# Mutating a minibinder against a bacterial protein tyrosine phosphatase

The target was a protein tyrosine phosphatase from Bacteroidota, a member of the enzyme class that removes phosphate from phosphotyrosine.

Target sequence: MKKILVLCTGNACRSQMAEAYLRFFTQGKAEVYSAGINPHAVHPLAISVMREDNIDISNAYSKSVAEFSGENFDYLITVCAHAEEKKPADISAELFYHYDIPDPEEAVEMKVEEPFSVFSNTRELIKREMLRFIGKHVELTITSEASEM

Starting sequence of the 68-residue minibinder: QRLSPKETAKLVMKHWNLTFEELKILAKVMGFVPSSGNEDGPLTEDDIDDIERTVAEAYGEPLRRALQ

The two are predicted to dock like this:
């Protein structure tokens, strides 16, 4: 079974959304985790915009990447520049991917756009990038279904 | 009532705002293999039916929960 870790700074928005979509799209055929460099509480708007897309992350919690020290993954995905820069050397992965996703919390703090719209746009970007990721790079249950036919 | 695989696939696309190309990605992840063996080749009517059945099997339960 493939193991996927999604990493961002806070584990409060982007990596939580990515984890949830990857878990939903793979339907339990992959082990999917997320973590943060400097974790803080899952953002209520992240929960709200995900629920709008019929995915419930109300039980999600943020956690430190340090909890995965010494673990091996098939894929490590970073979703912000800070996480890509600061990813720990003692987390092993066979393949590394980076998607530079704008920070919705920072955008809201700058008061440029309506907060729900900012989080919704972030959600859509992550959803599409995670779909493309699994379509291009993830092979789950190919051999057993094909061989039995 | 029970939904056909085609009806289920349409609702999956609607509820999670997916294109058919994206639905094909989900079917591939869940074990769909096109009859030609070429992922980029044209799909037959049987391939489309198989995509819909694969998606309905894998995502039917999450869809049902979402509709409650």
């Amino acid at each position: 079974m493939k193991k996927i870790l999604v990493l961002c700074t806070g584990n409060a928005c982007r990596s939580q959304m990515a984890e949830a979509y990857l878990r939903f799209f793979t339907q339990g055929k992959a082990e999917v985790y997320s973590a943060g460099i400097n974790p803080h509480a899952v953002h209520p708007l992240a929960i709200s915009v995900m629920r709008e897309d019929n995915i419930d992350i109300s039980n999600a919690y943020s956690k430190s990447v340090a909890e995965f020290s010494g673990e091996n993954f098939d894929y490590l995905i970073t979703v912000c520049a800070h996480a890509e820069e600061k990813k720990p050397a003692d987390i092993s992965a066979e393949l590394f991917y980076h998607y530079d996703i704008p920070d919705p919390e920072e955008a809201v703090e700058m008061k440029v756009e309506e907060p729900f719209s900012v989080f919704s746009n972030t959600r859509e970007l992550i959803k599409r990038e995670m779909l493309r990721f699994i379509g291009k790079h993830v092979e789950l249950t190919i051999t057993s279904e094909a061989s039995e036919m | 009532q029970r939904l056909s695989p085609k009806e289920t696939a349409k609702l999956v696309m609607k509820h999670w705002n997916l294109t058919f190309e994206e639905l094909k990605i989900l079917a591939k992840v869940m074990g769909f293999v096109p009859s030609s063996g070429n992922e980029d080749g044209p799909l037959t009517e049987d391939d489309i039916d198989d995509i819909e059945r694969t998606v309905a099997e894998a995502y039917g339960e999450p869809l049902r929960r979402a509709l409650q």

The site on the target combined helices and neighbouring loops. It offered the nonpolar side chains of F24, F25, L131, I134 and L140, alongside polar T26, Q27 and N54, acidic D53, and basic K29, K127 and R128. The binder met this surface with three helices and the loop after the first.

All structures and binding effects described here were computed, and none was measured in an experiment. Each mutant was made from the best design so far, called the template, and compared with it.

## L18Q

Carrying L18Q, the binder was predicted to be severely impaired in binding relative to the starting template. Its loop residue L18 had only grazed target K127, R128 and L131, yet the mutant could not be placed reliably on the target. Such light contacts hardly explain the loss; leucine may instead have supported the binder's own fold.

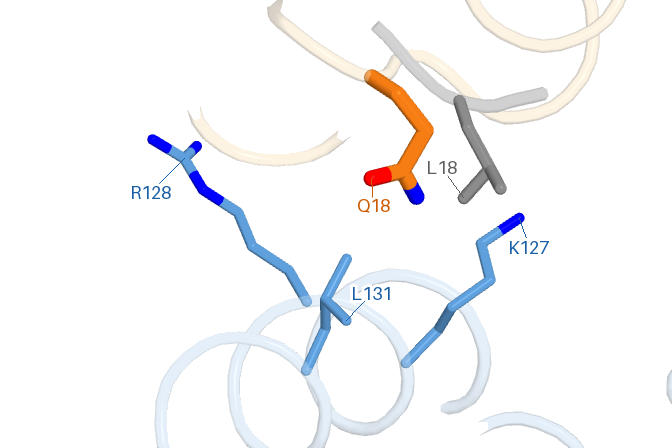
L18Q is shown with the old side chain in gray, the new one in orange, and target K127, R128 and L131 in blue. In every panel, a dashed line is a polar contact in that particular model; the text counts only contacts that most of the models share.

## Y59H

When the binder underwent Y59H, its complex was predicted to form far less readily. In helix 3, tyrosine had rested against target F24, F25 and Q27 and hydrogen-bonded to the F25 backbone. Histidine kept the bond but lost the packing against F25, suggesting that a smaller, more polar ring covered this aromatic patch poorly.

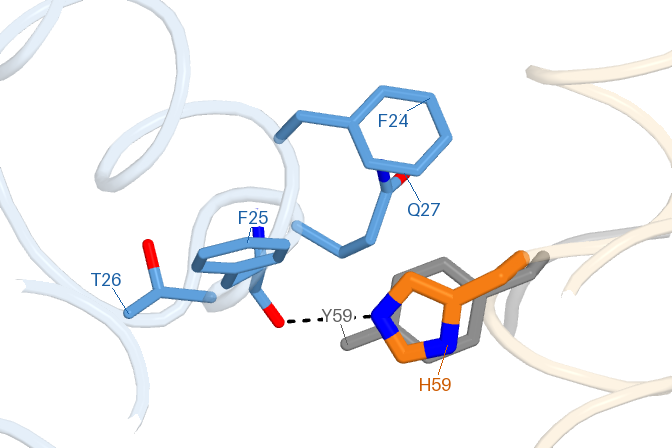
Y59H is shown beside target F24, F25, T26 and Q27.

## Y59F

Predicted binding to the target improved after Y59F. Phenylalanine preserved the contacts with target F24, F25 and Q27 while giving up the hydrogen bond, and binder V29 gained contact with target T26. The hydrophobic ring apparently mattered more than the hydroxyl, whose bond may not have repaid the cost of leaving water. This mutant became the template.

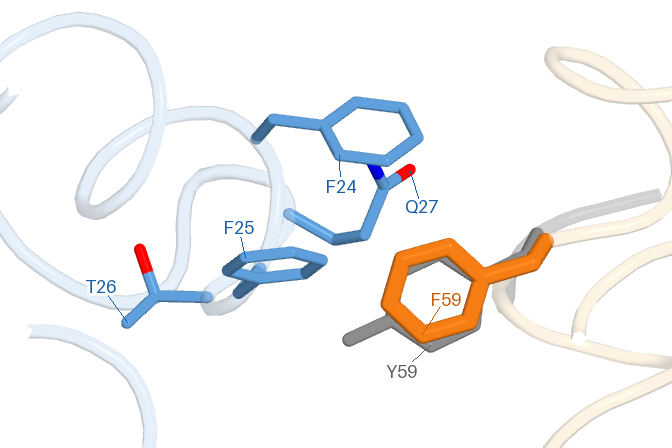
Y59F is shown beside target F24, F25, T26 and Q27.

## F59N

With the new template as the baseline, F59N sharply lowered predicted affinity. Where the ring had met target F24, F25 and Q27, a short polar amide was probably a poor substitute, and no dependable bound arrangement emerged. F59 was retained.

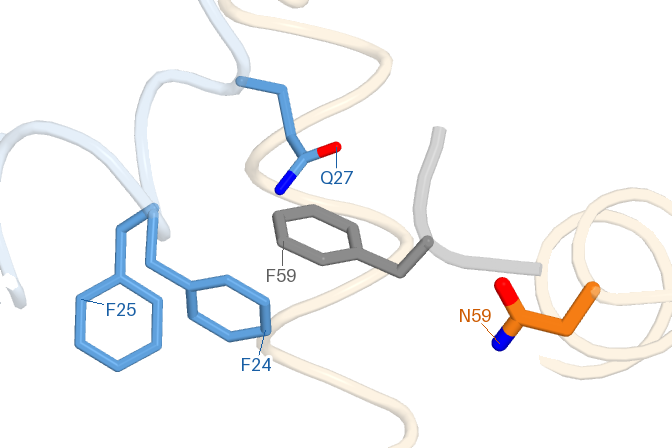
F59N is laid onto the template's pose, beside target F24, F25 and Q27.

## W16Y/V29L/E39L/P62Y

With W16Y/V29L/E39L/P62Y, the binder was predicted to hold the target much less firmly. In helix 1, Y16 lacked tryptophan's contact with target N54 and its hydrogen bond to the target D53 backbone. Binder L29 newly reached target T141, Y62 still touched target F24, and position 39 made no lasting contact before or after. No single mutation could be blamed, and none was kept.

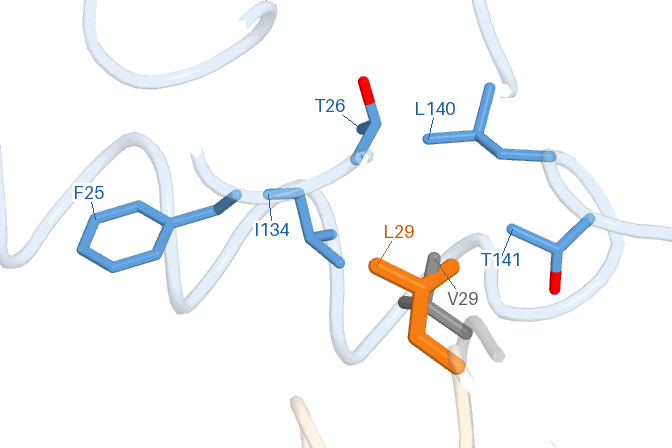
V29L is shown with target F25, T26, I134, L140 and T141.

## E22I

Carrying E22I, the binder was greatly impaired in modelled binding. In helix 2, glutamate had formed a salt bridge with target R128 and lain against target L131. Isoleucine kept only the L131 contact, and the backbone hydrogen bond from binder N17 to R128 also disappeared. Losing the charge opposite arginine was a likely cause, and E22 stayed.

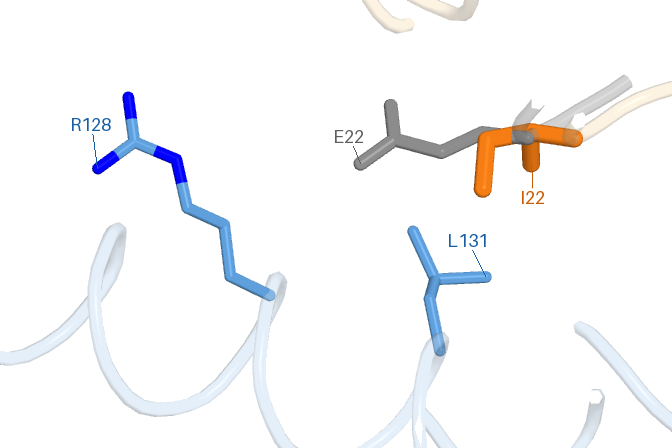
E22I is shown beside target R128 and L131.

## A66L

Once the binder underwent A66L, its complex was expected to form more readily. Both side chains touched target N54 from helix 3, but the longer leucine may have seated that target loop better. Binder W16 gained a hydrogen bond to the N54 backbone, and binder N17 gained one to target D53. In exchange, binder H15 lost a bond to N54, and binder I25 left target I134 and G135. A66L joined Y59F in the template.

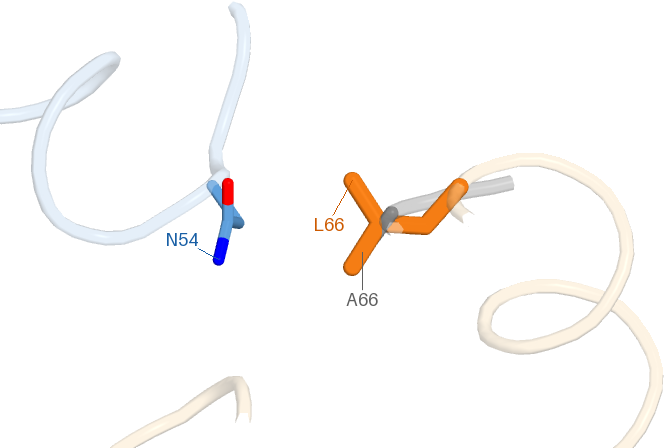
A66L is shown beside target N54.

## N17V/L26F/K28P/G31K

Computed binding was greatly reduced after N17V/L26F/K28P/G31K, and the complex had no trustworthy structure. Binder N17 had hydrogen-bonded to target D53 and R128, binder L26 had touched target F25 and L131, and binder K28 had bonded to the target G135 backbone. Proline could have distorted helix 2, but its effect was not separable from the others. The set was discarded.

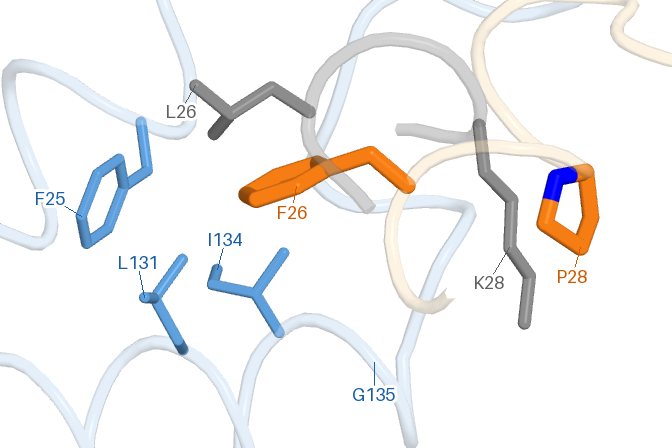
L26F and K28P are shown with target F25, L131, I134 and G135.

## L18I

Relative to the template, L18I kept predicted affinity at baseline. Isoleucine settled against target F25, which leucine had only brushed, and binder I25 regained contact with target I134 and G135. Another branched hydrocarbon thus seemed acceptable in this loop, although the added contacts brought no clear benefit. L18 remained.

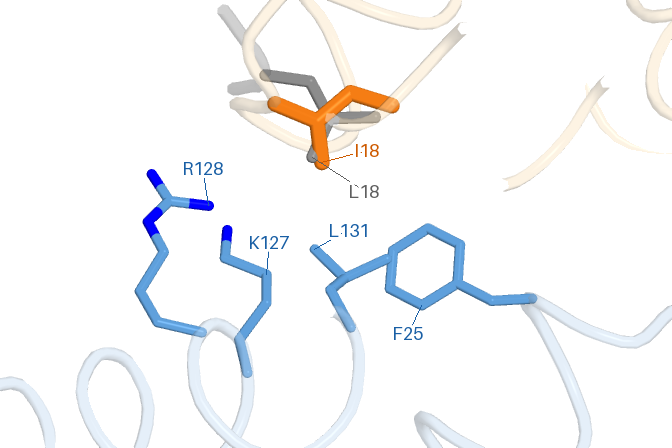
L18I is shown with target F25, K127, R128 and L131.

## P62L

With P62L, the modelled binder held the target far less firmly. Leucine still met target F24 from helix 3, but the hydrogen bonds from binder W16 and N17 to target N54 and D53, respectively, were lost. Proline's compact ring or restricted backbone may have helped align these neighbouring parts of the interface, and it was retained.

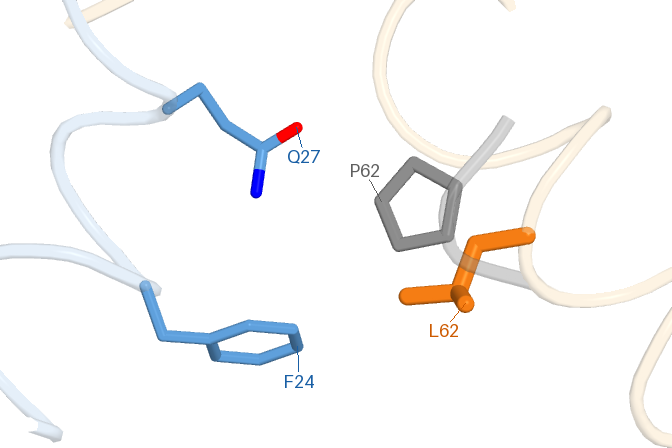
P62L is shown beside target F24 and Q27.

## L18D

Carrying L18D, the binder was predicted to bind far more weakly than the template, which was kept. Leucine's glancing contacts with target F25, K127, R128 and L131 gave way to an uncertain placement of the whole binder. Taken with the glutamine and isoleucine mutants, this suggested that position 18 needed to be hydrophobic.

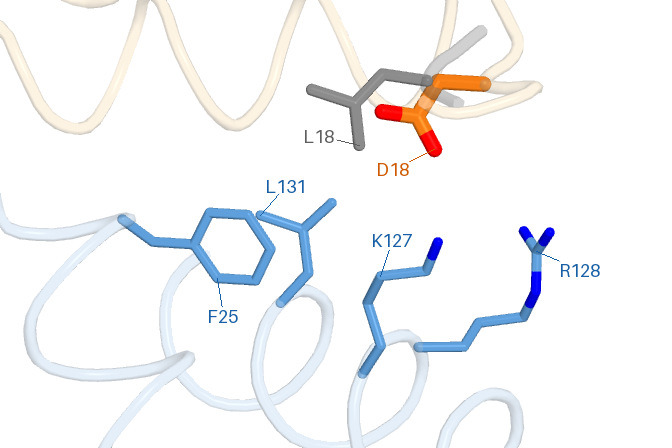
L18D is shown with target F25, K127, R128 and L131.

## P62W

When the binder underwent P62W, its complex was computed to form much less readily. Tryptophan kept the contact with target F24 and reached target N54, hydrogen-bonding to its backbone. However, binder H15 and W16 lost their own hold on N54. The bulky ring appeared to gain its contacts at their expense, and it was not adopted.

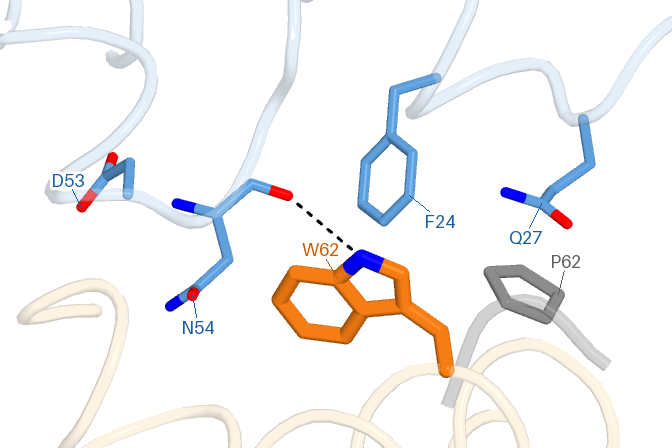
P62W is shown with target F24, Q27, D53 and N54.

## A58V

Predicted binding was essentially unchanged after A58V. From helix 3, valine made fuller contact with target Q27 than alanine had, but binder M30 lost its contact with the same glutamine. These and other small shifts may have cancelled out, and the template kept A58.

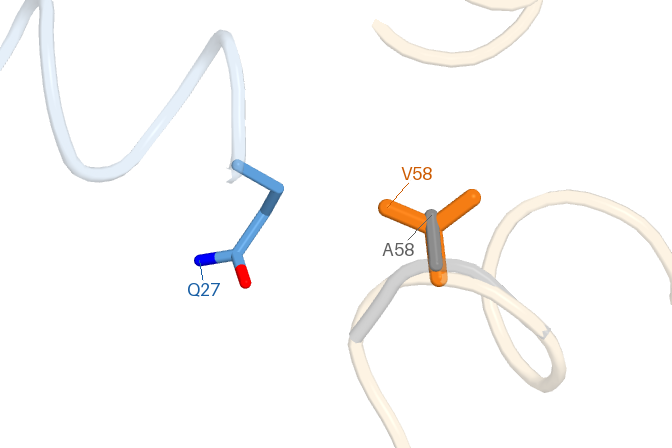
A58V is shown beside target Q27.

## M30F

With the template as the baseline, M30F left computed affinity about level. In helix 2, phenylalanine reproduced methionine's contacts with target T26, Q27 and K29 and also reached target F25. There seemed to be room for a ring, but no clear reward for that alone, so M30 stayed.

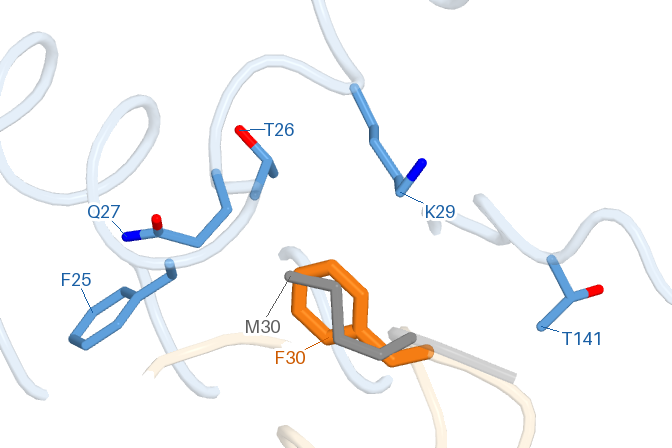
M30F is shown with target F25, T26, Q27, K29 and T141.

## G31K

With G31K, the binder was expected to hold the target much less firmly. Glycine had skimmed target T141, whereas lysine found no stable partner. Elsewhere, binder W16, N17 and K28 lost interactions with target N54, D53 and G135, respectively. Glycine permits backbone angles that other residues resist, and the loop after helix 2 may have needed them. G31 was kept.

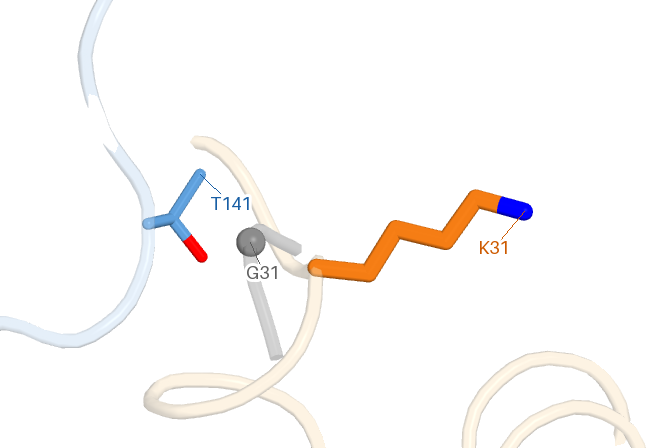
G31K is shown beside target T141.

## E22D

Carrying E22D, the binder was about unchanged in predicted binding. Although shorter than glutamate, aspartate maintained the salt bridge with target R128 and the contact with target L131. Charge therefore seemed more important here than length. The template retained E22.

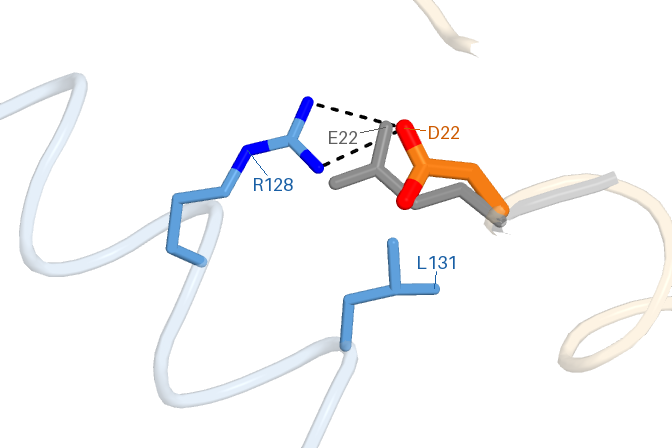
E22D is shown beside target R128 and L131.

## E22K

After the binder underwent E22K, its complex was predicted to form far less readily, and no convincing binding mode was found. A positive side chain had replaced the salt-bridge partner of target R128, plausibly turning attraction into repulsion. The mutation was dropped.

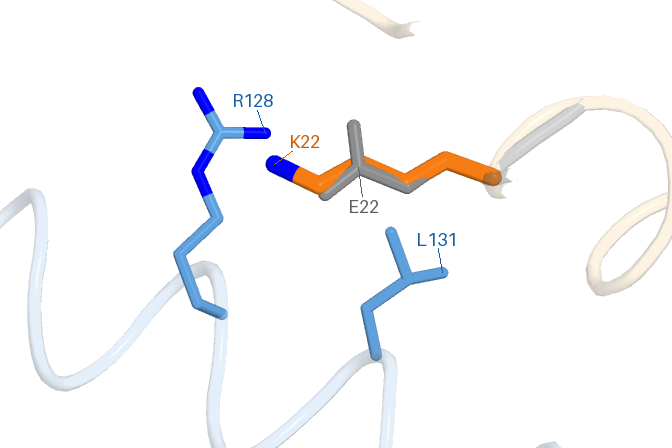
E22K is laid onto the template's pose, beside target R128 and L131.

## E22V/L26I/V29I/L66R

Modelled binding fell steeply after E22V/L26I/V29I/L66R, leaving the binder's position unresolved. The set removed the acid facing target R128 and altered side chains that had touched target F25, L131, I134, L140 and N54. The earlier mutants made E22V a suspect, but any of the four could have contributed. The template stood.

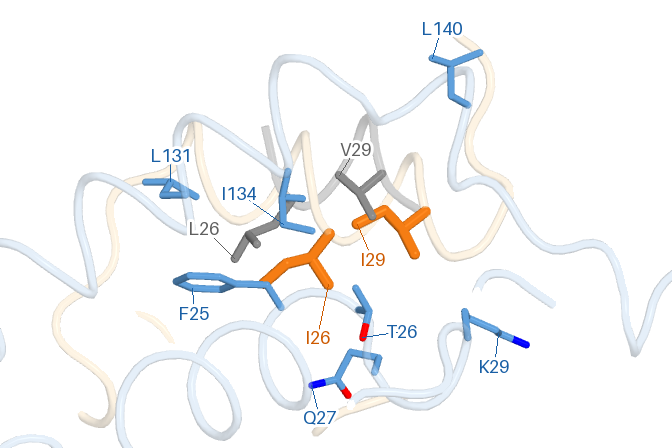
V29I and L26I are shown with target F25, T26, Q27, K29, L131, I134 and L140.

## H15K/V29A/M30Y/E39Y

With the template as the baseline, H15K/V29A/M30Y/E39Y raised predicted affinity. Binder A29 gave up valine's contact with target I134 but stayed against target L140, now forming a backbone-to-backbone hydrogen bond with it. Binder Y30 exchanged methionine's contact with target Q27 for one with L140, and hydrogen-bonded to the backbone of target F25 and T26. Binder K15 kept histidine's backbone bond to target N54, position 39 still lacked a steady partner, and binder P62 shifted from target F24 to Q27.

The smaller alanine may have let the two backbones approach, while tyrosine supplied a hydroxyl that phenylalanine had lacked. No mutant isolated these effects, so the gain belonged to the whole set, which was carried forward.

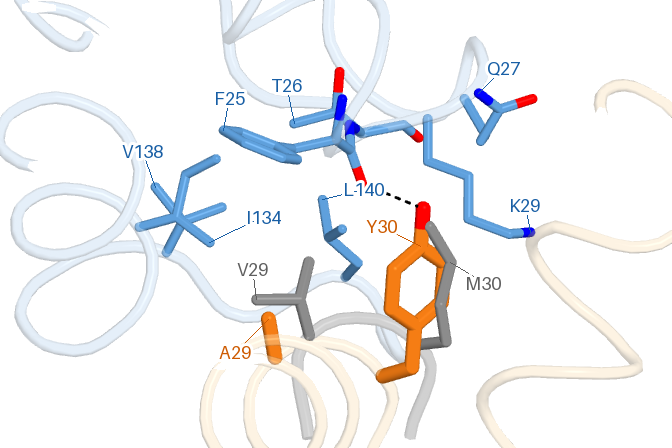
M30Y and V29A are shown with target F25, T26, Q27, K29, I134, V138 and L140.

## H15K/V29A/M30Y/E39Y/Y59F/A66L

The best design overall combined these six mutations. It was predicted to bind far better than the starting design, and its interface was modelled with confidence.

Final sequence: QRLSPKETAKLVMKKWNLTFEELKILAKAYGFVPSSGNYDGPLTEDDIDDIERTVAEAFGEPLRRLLQ

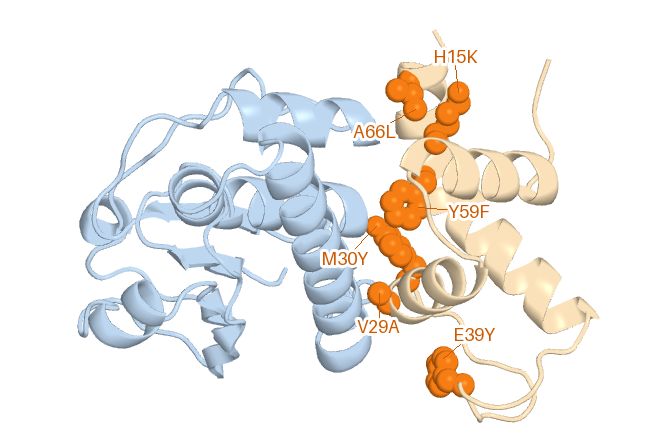
The final complex is shown with the target in pale blue, the binder in pale orange, and the mutated side chains as orange spheres.

## What the target wants from a binder

The predictions favoured hydrophobic cover for the target's nonpolar residues. Phenylalanine was the best residue tried at binder position 59, against target F24 and F25, while binder I25 and L26 covered target L131. Leucine or isoleucine suited binder position 18.

Around this patch, they favoured hydrogen bonds, many involving the target backbone. Binder W16 and N17 engaged the target's D53 and N54 loop and K127, although neither was mutated alone, and leucine surpassed alanine at binder position 66. In helix 2, K28 bonded to target G135, and a small residue at 29 with tyrosine at 30 belonged to the favoured combination. An acid was preferred at binder position 22, though its salt bridge with target R128 was absent from the final model.

The predictions disfavoured glutamine or aspartate at binder position 18, histidine or asparagine at 59, nonpolar or positive replacements at 22, lysine in place of G31, and bulky replacements for P62. A new contact was not enough by itself to improve predicted binding, particularly when it came at the cost of existing ones.